# Editing a nanobody against ADP-ribosylation factor-related protein 1

The target, ADP-ribosylation factor-related protein 1: MYTLLSGLYKYVFQKDEYCILILGLDNAGKTTFLEQTKTKFSKNYKGMNLSKITTTVGLNIGTIDVGKARLMFWDLGGQEELQSLWDKYYAESHGVIYVIDSTDEERLAESKEAFEKMISSEVLEGVPLLVLANKQDVANCMSVPDIKTAFSDCAPKIGKRDCLVQPCTALTGQGVNEGIEWMVKCVIRNIHRPPRLKDIT

The starting nanobody (numbered sequentially, like the target): QVQLVESGGGLVQAGGSLRLSCAASGSTFSDLAIGWYRQAPGKQRDFLAVIYVRGKTEYADSVKGRFTISRDNAKNTAYLQMNSLKVEDTAVYYCAAWGPDGGFGPYWGQGTQVTVSS

A model of the two together, with the target as the first chain:
């Protein structure tokens, strides 16, 4: 009987598990960002050809390990009818990544509406928020300051939670490391959303 | 850290004009989006106008056609030209700036009083 050895093994090899939602409109670059994250933080992961990534219809899950922390990413579909499913995952989340297409000025109001509905949820109060200003490599894209001004009336609903607006280019990976490292720090220090302990057997 | 200083407020008769200035320091001015707000006694702070890093402008409906926001990046200054002033425009006017760092909150100036007499 190995109950004592099993208990010792679990104690030594436990990972703190954090659930991170990746939200945003369809085609904002959520799946591309997740592929880059896995490529940069997972040894031996061979990612998809990024030019072949298409619209996410369902749920895409990715996992990385950073030290003793395990980040489980939930890449949720961004089409309007799929947005009604987002709130079913809020209670289990430790962090939120919201992705904005910096080149898509025509859909900015739509993105802002989805963002505002999400941050108005009391369930997400205090949950760290990383906003990715994606596609910053494109000439004449909206800058981070311009995105902030367009979303400025959402600031009271954001409140005191940890919040960062990170410029990035998910296609090349620029800005990805910075965003992930920031999120890891925030979820570890957030005493109001402790991690799940995951047995490694 | 961005610091903002407003100037150009004062007393003006209805129908008159004023130009407010917002001088910025502590950051590269061309990287800032700049906005103007006002707060009348007992009221919430109201949005008036914004000029984006790219130069695009937006206005509140209440001031469209009367107020014009502009910027001079060489002087690190944004302006609010206010024409056809009304008694209802009496308020403290605030400059706001959004920079590339941190979260969504803007930096605020100290405000300048504008008083429109009938």

All structures and binding effects here are computed, so however plausible they seem, they remain predictions rather than measurements.

## CDR3 and the edge of CDR2

Round 1. What does G99P do in the binder's CDR3?

Prediction: G99P leaves predicted affinity about the same. Glycine and proline both make a backbone hydrogen bond to target K148. Proline has no backbone NH, so the bond presumably uses the carbonyl oxygen, which both residues offer. The starting sequence remains the working design.

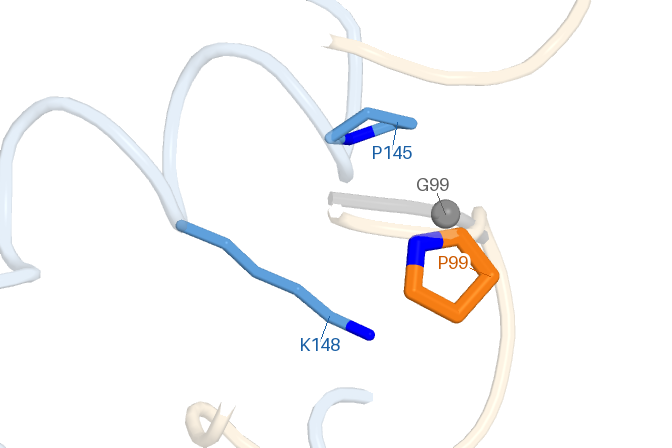
G99P beside target P145 and K148, with the old side chain in gray, the new one in orange and target residues in blue. The close-ups each come from a single predicted structure, whose polar contacts are dashed; the text goes by what most predictions agree on, which may be fewer bonds.

Round 2. How does F104L, further along CDR3, fare?

Prediction: F104L makes a better predicted binder. The phenylalanine packs against a largely hydrophobic target patch formed by F115, V131, K148, F151, I158, C163 and V165. Leucine keeps these contacts apart from V131. The smaller, more adaptable side chain may fit more comfortably while still burying nonpolar surface. F104L joins the working design.

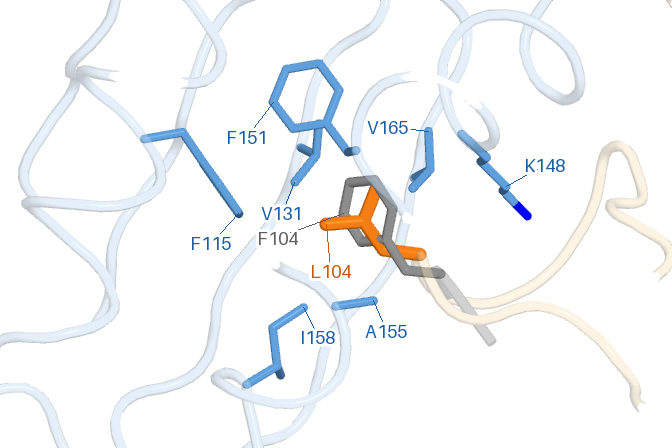
F104L among target residues including F115, V131, F151, I158 and V165.

Round 3. What follows from R54F in CDR2?

Prediction: With R54F, predicted affinity is lower. Binder R54 forms salt bridges with target E105 and D146 in the starting model, but in the working design it only grazes N140. Phenylalanine just brushes D146. Such faint contacts explain little, though a nonpolar ring may suit these polar surroundings poorly. Arginine stays.

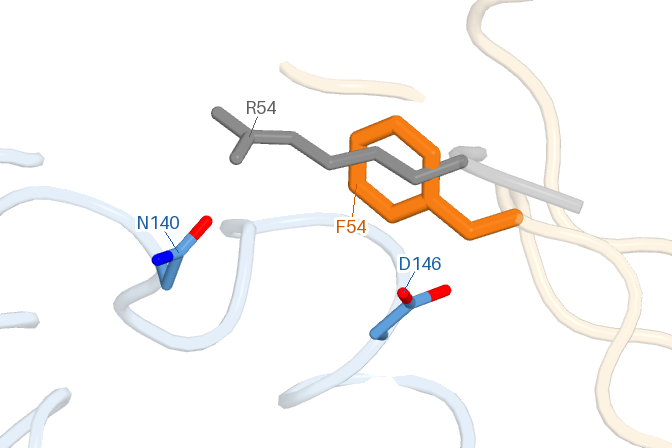
R54F near target N140 and D146.

Round 4. What happens with G99T in CDR3?

Prediction: G99T raises predicted affinity. The backbone hydrogen bond to target K148 persists, while binder L104 loses its contact with target C163. These contacts do not explain the gain. Threonine might favor a useful loop shape, although proline, which also restricts the backbone, brought no benefit. G99T is carried forward.

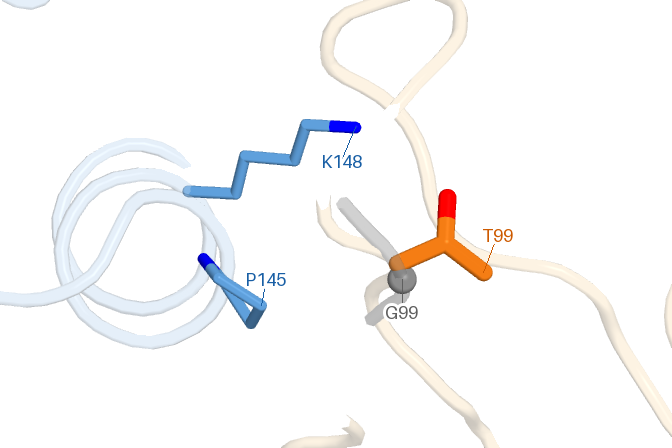
G99T beside target P145 and K148.

## Around target K148 and the hydrophobic patch

Round 5. How do K56S in CDR2 and L104R in CDR3 fare together?

Prediction: K56S with L104R gives a far poorer predicted binder. Binder K56 had a salt bridge to target E105, and L104 lay against target F115, K148, F151, A155, I158 and V165. The variant cannot be placed reliably on the target, so its contacts are unknown. Removing an ion pair and bringing a charge to a nonpolar patch could each be costly, and this round cannot separate them. Neither edit is kept.

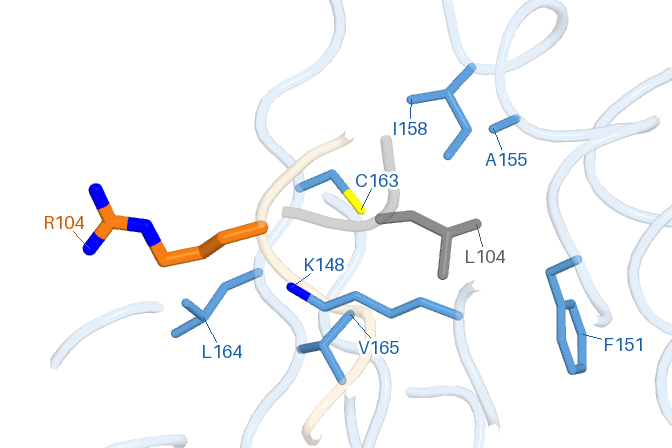
L104R laid onto the working design's pose, near target K148, F151, I158 and V165.

Round 6. What is the effect of W98S in CDR3?

Prediction: W98S lowers predicted affinity sharply. Tryptophan rests on target P145, K148, T149 and S152, along one face of a helix. With serine, the model finds no convincing way to dock the binder. The broad ring probably acts as an anchor that a small polar side chain cannot replace. The working design keeps W98.

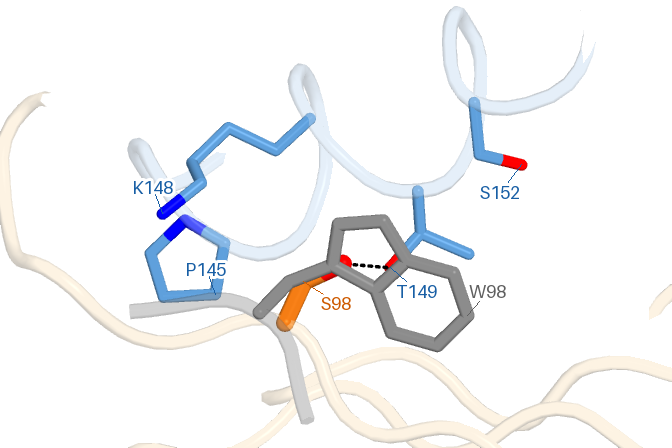
W98S facing target P145, K148, T149 and S152.

Round 7. What does P100V do in the same loop?

Prediction: The P100V variant is a much poorer predicted binder. Proline packs against target P145, whereas valine touches V144 instead. Binder R54 also loses the hydrogen bond it makes to target N140 in the working design. Both side chains are small and nonpolar, so proline's hold on the backbone may be what matters. P100 is retained.

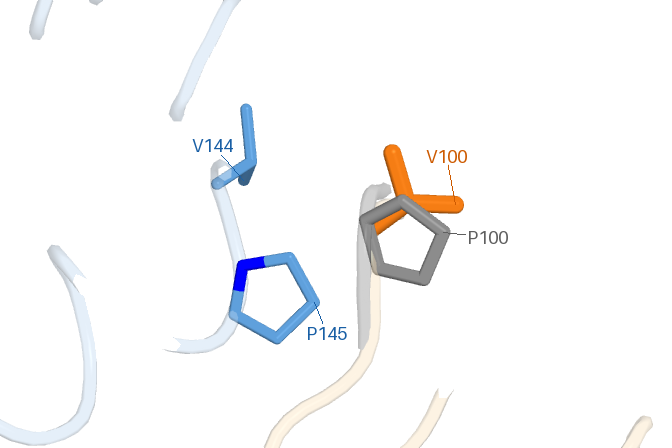
P100V beside target V144 and P145.

Round 8. How does the design respond to G103L in CDR3?

Prediction: Predicted affinity is far lower with G103L. The backbone hydrogen bond to target K148 survives, and binder D101 gains a salt bridge to that lysine. However, binder L104 leaves target F115 and F151, and R54 loses its bond to target N140. A side chain at 103 seems to unseat the neighboring leucine, at a cost the new ion pair does not repay. The edit is dropped.

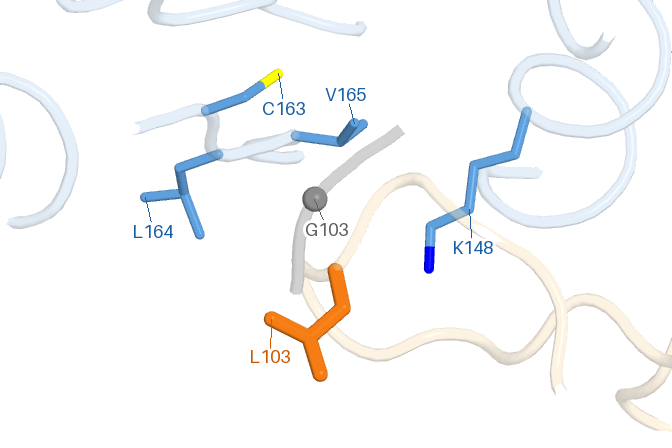
G103L near target K148, C163, L164 and V165.

Round 9. What comes of D101Q in CDR3?

Prediction: D101Q is about as good a predicted binder as the working design. Aspartate and glutamine both hydrogen-bond to target K148 through the backbone, which suggests that the negative charge adds little here. D101 stays.

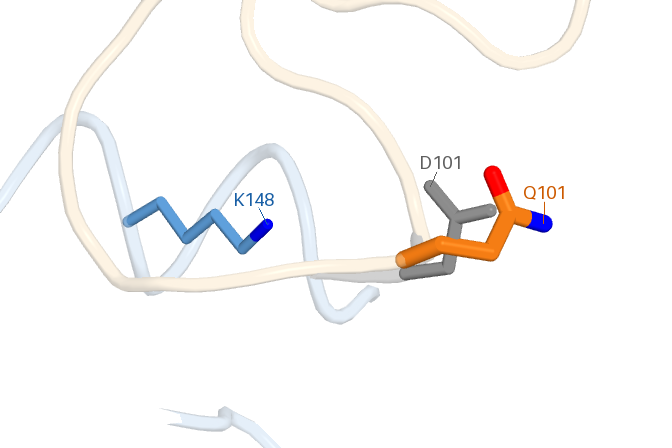
D101Q beside target K148.

## CDR2 and the flank of CDR3

Round 10. What does R54K do in CDR2?

Prediction: R54K yields a poorer predicted binder. Arginine hydrogen-bonds to target N140, while lysine makes no lasting contact with the target. Since both lysine and phenylalanine fall short, positive charge alone seems insufficient, and arginine's reach and forked hydrogen-bonding tip may count. R54 is kept.

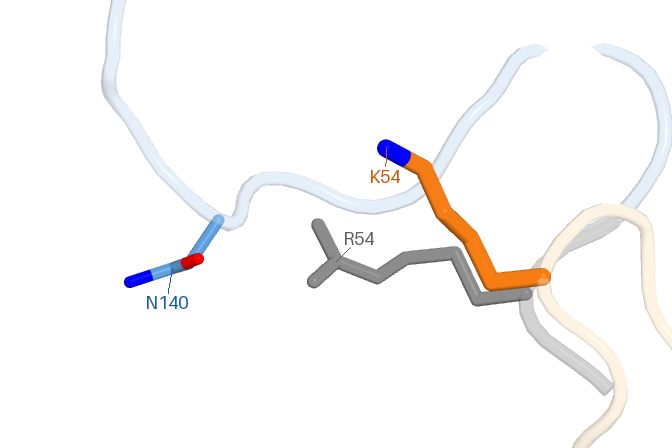
R54K near target N140.

Round 11. How does G103S fare in CDR3?

Prediction: G103S lowers predicted affinity. As with leucine, the backbone bond to target K148 remains and binder D101 gains a salt bridge to it. Binder L104 loses its packing against target F115 and K148, and R54 lets go of target N140. Serine costs less than leucine did, but even a small side chain appears to disturb the loop. Glycine stays.

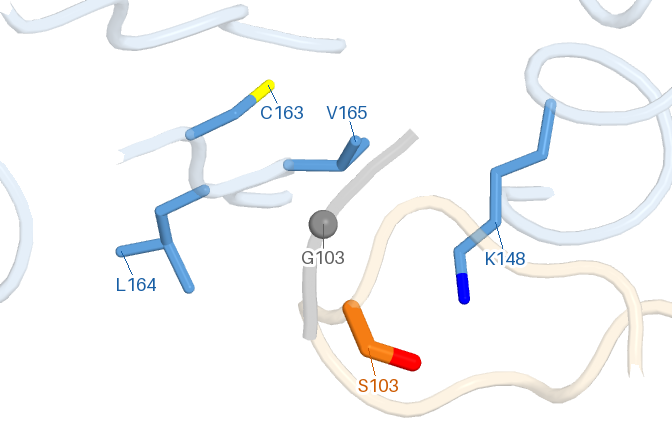
G103S near target K148, C163, L164 and V165.

Round 12. What is the effect of V53I in CDR2?

Prediction: Predicted affinity is lower with V53I. Valine packs against target P145 and D146 and makes a backbone hydrogen bond to D146. Isoleucine keeps only the P145 contact. Its extra carbon may push the loop away from the start of the helix. The working design retains V53.

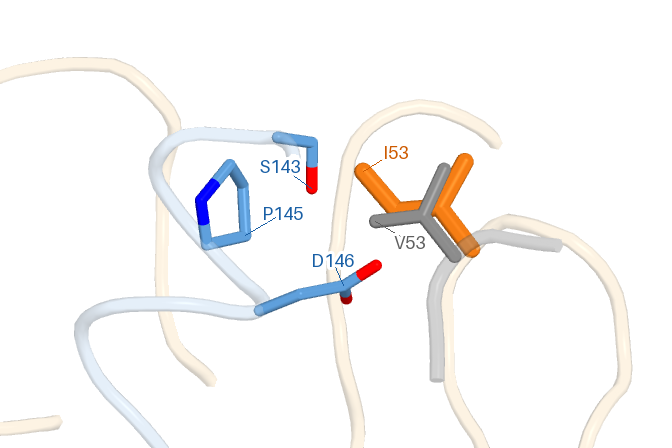
V53I beside target S143, P145 and D146.

Round 13. What happens when E58K in CDR2 is paired with G105E in CDR3?

Prediction: Together, E58K and G105E make a better predicted binder. Neither residue at binder position 58 has a persistent target contact. Binder G105 only skims target A155, whereas the new glutamate packs against it. Binder L104 also regains target C163, while R54 loses its bond to target N140. The added packing may help, as may the charge reversal at 58 acting from a distance, but neither edit is tested alone. Both enter the working design.

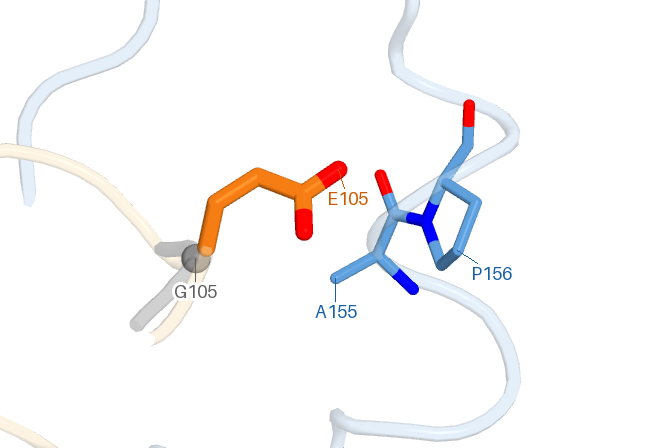
G105E beside target A155 and P156.

## The target's D146 helix and V165 strand

Round 14. How do Y52D in CDR2 and G103A in CDR3 fare as a pair?

Prediction: Y52D with G103A gives much lower predicted affinity. Tyrosine packs against target D146 and T149. Aspartate still touches D146, but brings a negative charge close to target E105 and D146. Alanine keeps the backbone bond to target K148, and salt bridges appear from binder R54 to target D146 and from binder D101 to K148. Meanwhile, binder L104 leaves target F115 and F151, and binder E105 leaves target A155. Charge repulsion and a disturbed CDR3 are both plausible causes. The pair is discarded.

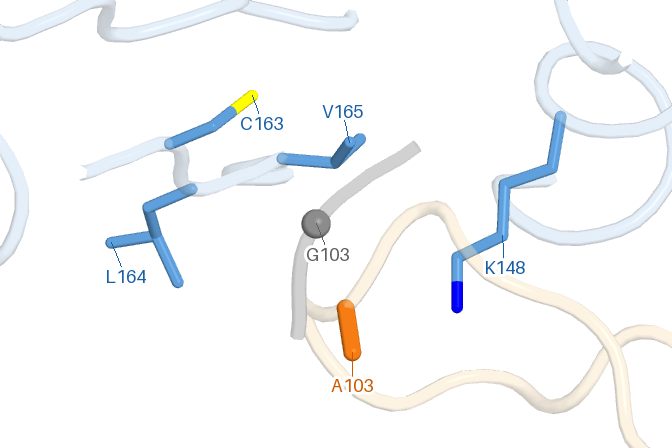
G103A near target K148, C163, L164 and V165.

Round 15. What follows from Y52S in CDR2 together with G102P in CDR3?

Prediction: The Y52S and G102P variant is a far poorer predicted binder. Serine hardly reaches target D146, where tyrosine lay against both D146 and T149. Proline preserves glycine's backbone-to-backbone hydrogen bond with target V165 and adds packing on L164. Yet binder L104 loses target F115, F151 and I158. The missing ring, a reshaped CDR3 or both could be responsible. Neither edit is adopted.

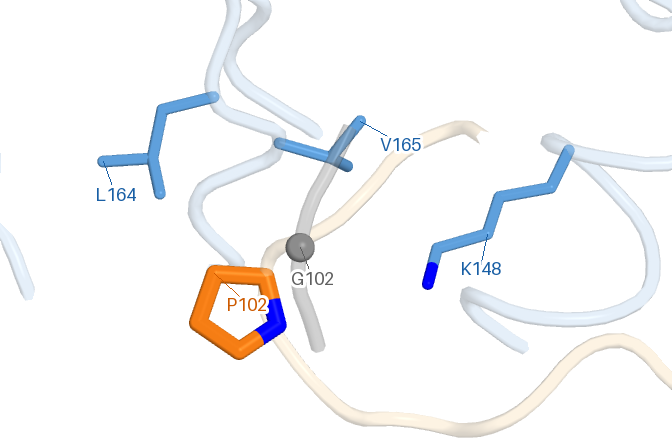
G102P beside target K148, L164 and V165.

Round 16. What does L104Y do in CDR3?

Prediction: L104Y brings a large drop in predicted affinity. Leucine contacts target F115, K148, F151, I158, C163 and V165. Tyrosine keeps I158 and C163 and picks up A155, but loses the rest. Binder Y52 also loses target T149, and binder E105 loses A155. Phenylalanine could occupy this patch, so tyrosine's hydroxyl may be too long or too polar for it. Leucine remains.

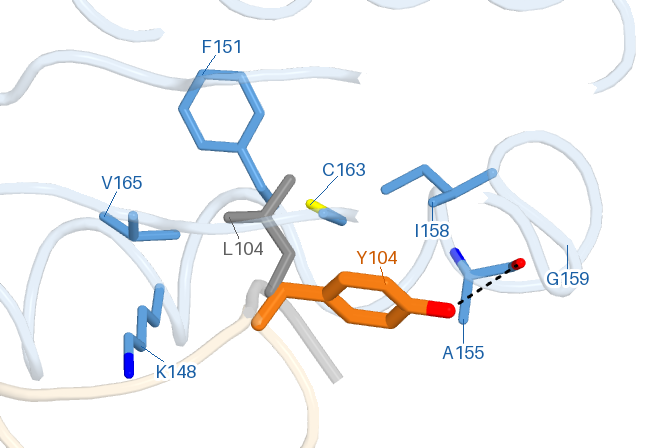
L104Y among target residues including F151, A155, I158, C163 and V165.

Round 17. How does D101S fare in CDR3?

Prediction: Predicted affinity is essentially unchanged by D101S. Serine keeps the backbone hydrogen bond to target K148, as glutamine did, which again suggests that the main chain does the work here. The working design is left as it is.

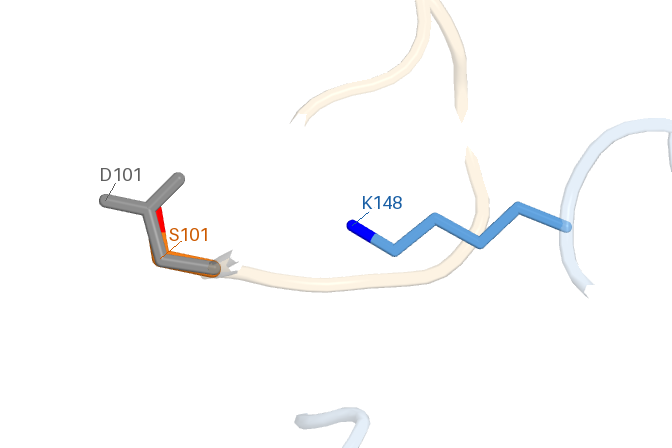
D101S beside target K148.

Round 18. What comes of Y52F in CDR2 combined with L104E in CDR3?

Prediction: Y52F with L104E is a much poorer predicted binder. Binder Y52 had rested on target D146 and T149, and L104 had filled the patch around target F115, F151, I158 and V165. No trustworthy pose emerges for the variant. A charge in that patch seems a likelier cause than the loss of a hydroxyl at 52, but the effects are not separated. Both edits are set aside.

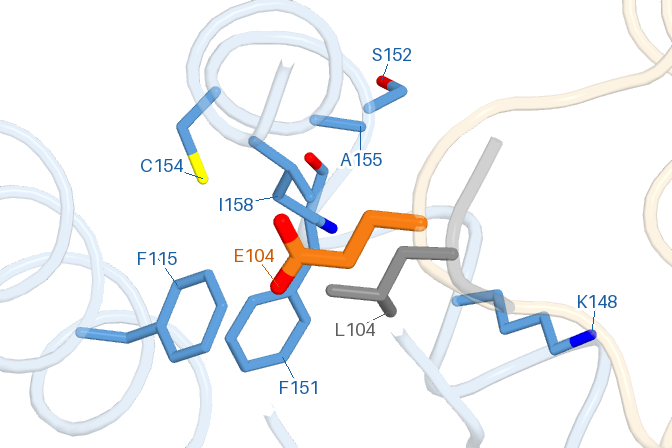
L104E laid onto the working design's pose, near target F115, K148, F151 and I158.

## The whole interface

The best design overall comes from round 13 and carries E58K, G99T, F104L and G105E. It is a far better predicted binder than the starting nanobody, and its interface is modelled with confidence.

Its sequence: QVQLVESGGGLVQAGGSLRLSCAASGSTFSDLAIGWYRQAPGKQRDFLAVIYVRGKTKYADSVKGRFTISRDNAKNTAYLQMNSLKVEDTAVYYCAAWTPDGGLEPYWGQGTQVTVSS

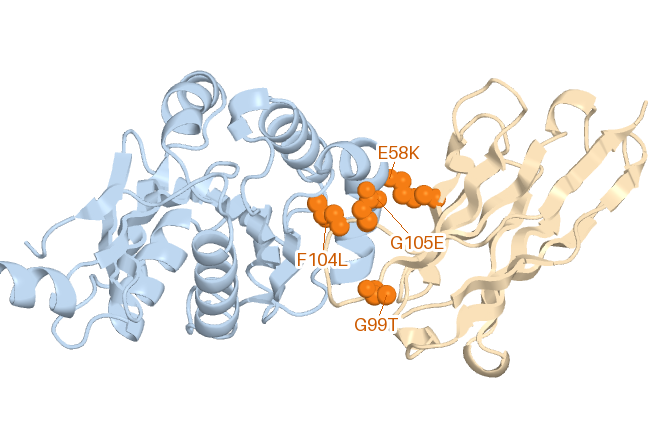
The final complex, with the target in pale blue, the binder in pale orange and side chains that differ from the start as orange spheres.

## What this target wants from a binder

The predictions favor a CDR3 that covers the target helix around K148 and reaches into the adjacent hydrophobic patch. Binder position 104 does best with leucine, ahead of phenylalanine and far ahead of tyrosine. The helix face calls for a broad ring at binder 98 and proline at 100, both against target P145.

Binder positions 99, 101 and 103 hold target K148 through their backbones, while G102 pairs with the backbone of target V165. Threonine is favored at 99 and glycine at 103, whereas 101 accepts aspartate, glutamine or serine. Binder K58 and E105 are favored as a pair.

In CDR2, the predictions favor valine at 53 and arginine at 54, which hydrogen-bonds to the backbone of target C141 in the final model. Binder Y52 against target D146 and T149, and binder K56 paired with target E105, look worth keeping, though neither was edited alone. Binder A33, V50 and framework Y37 contact target P145, T149 and S152 respectively, and remain untested.

The predictions argue against shrinking W98, replacing P100, enlarging V53 or adding a side chain at 103. Charge at 104 and an acid at 52 also look unwise, on the evidence of paired edits. A new salt bridge to target K148 does not appear to make up for pulling binder L104 away from its hydrophobic patch.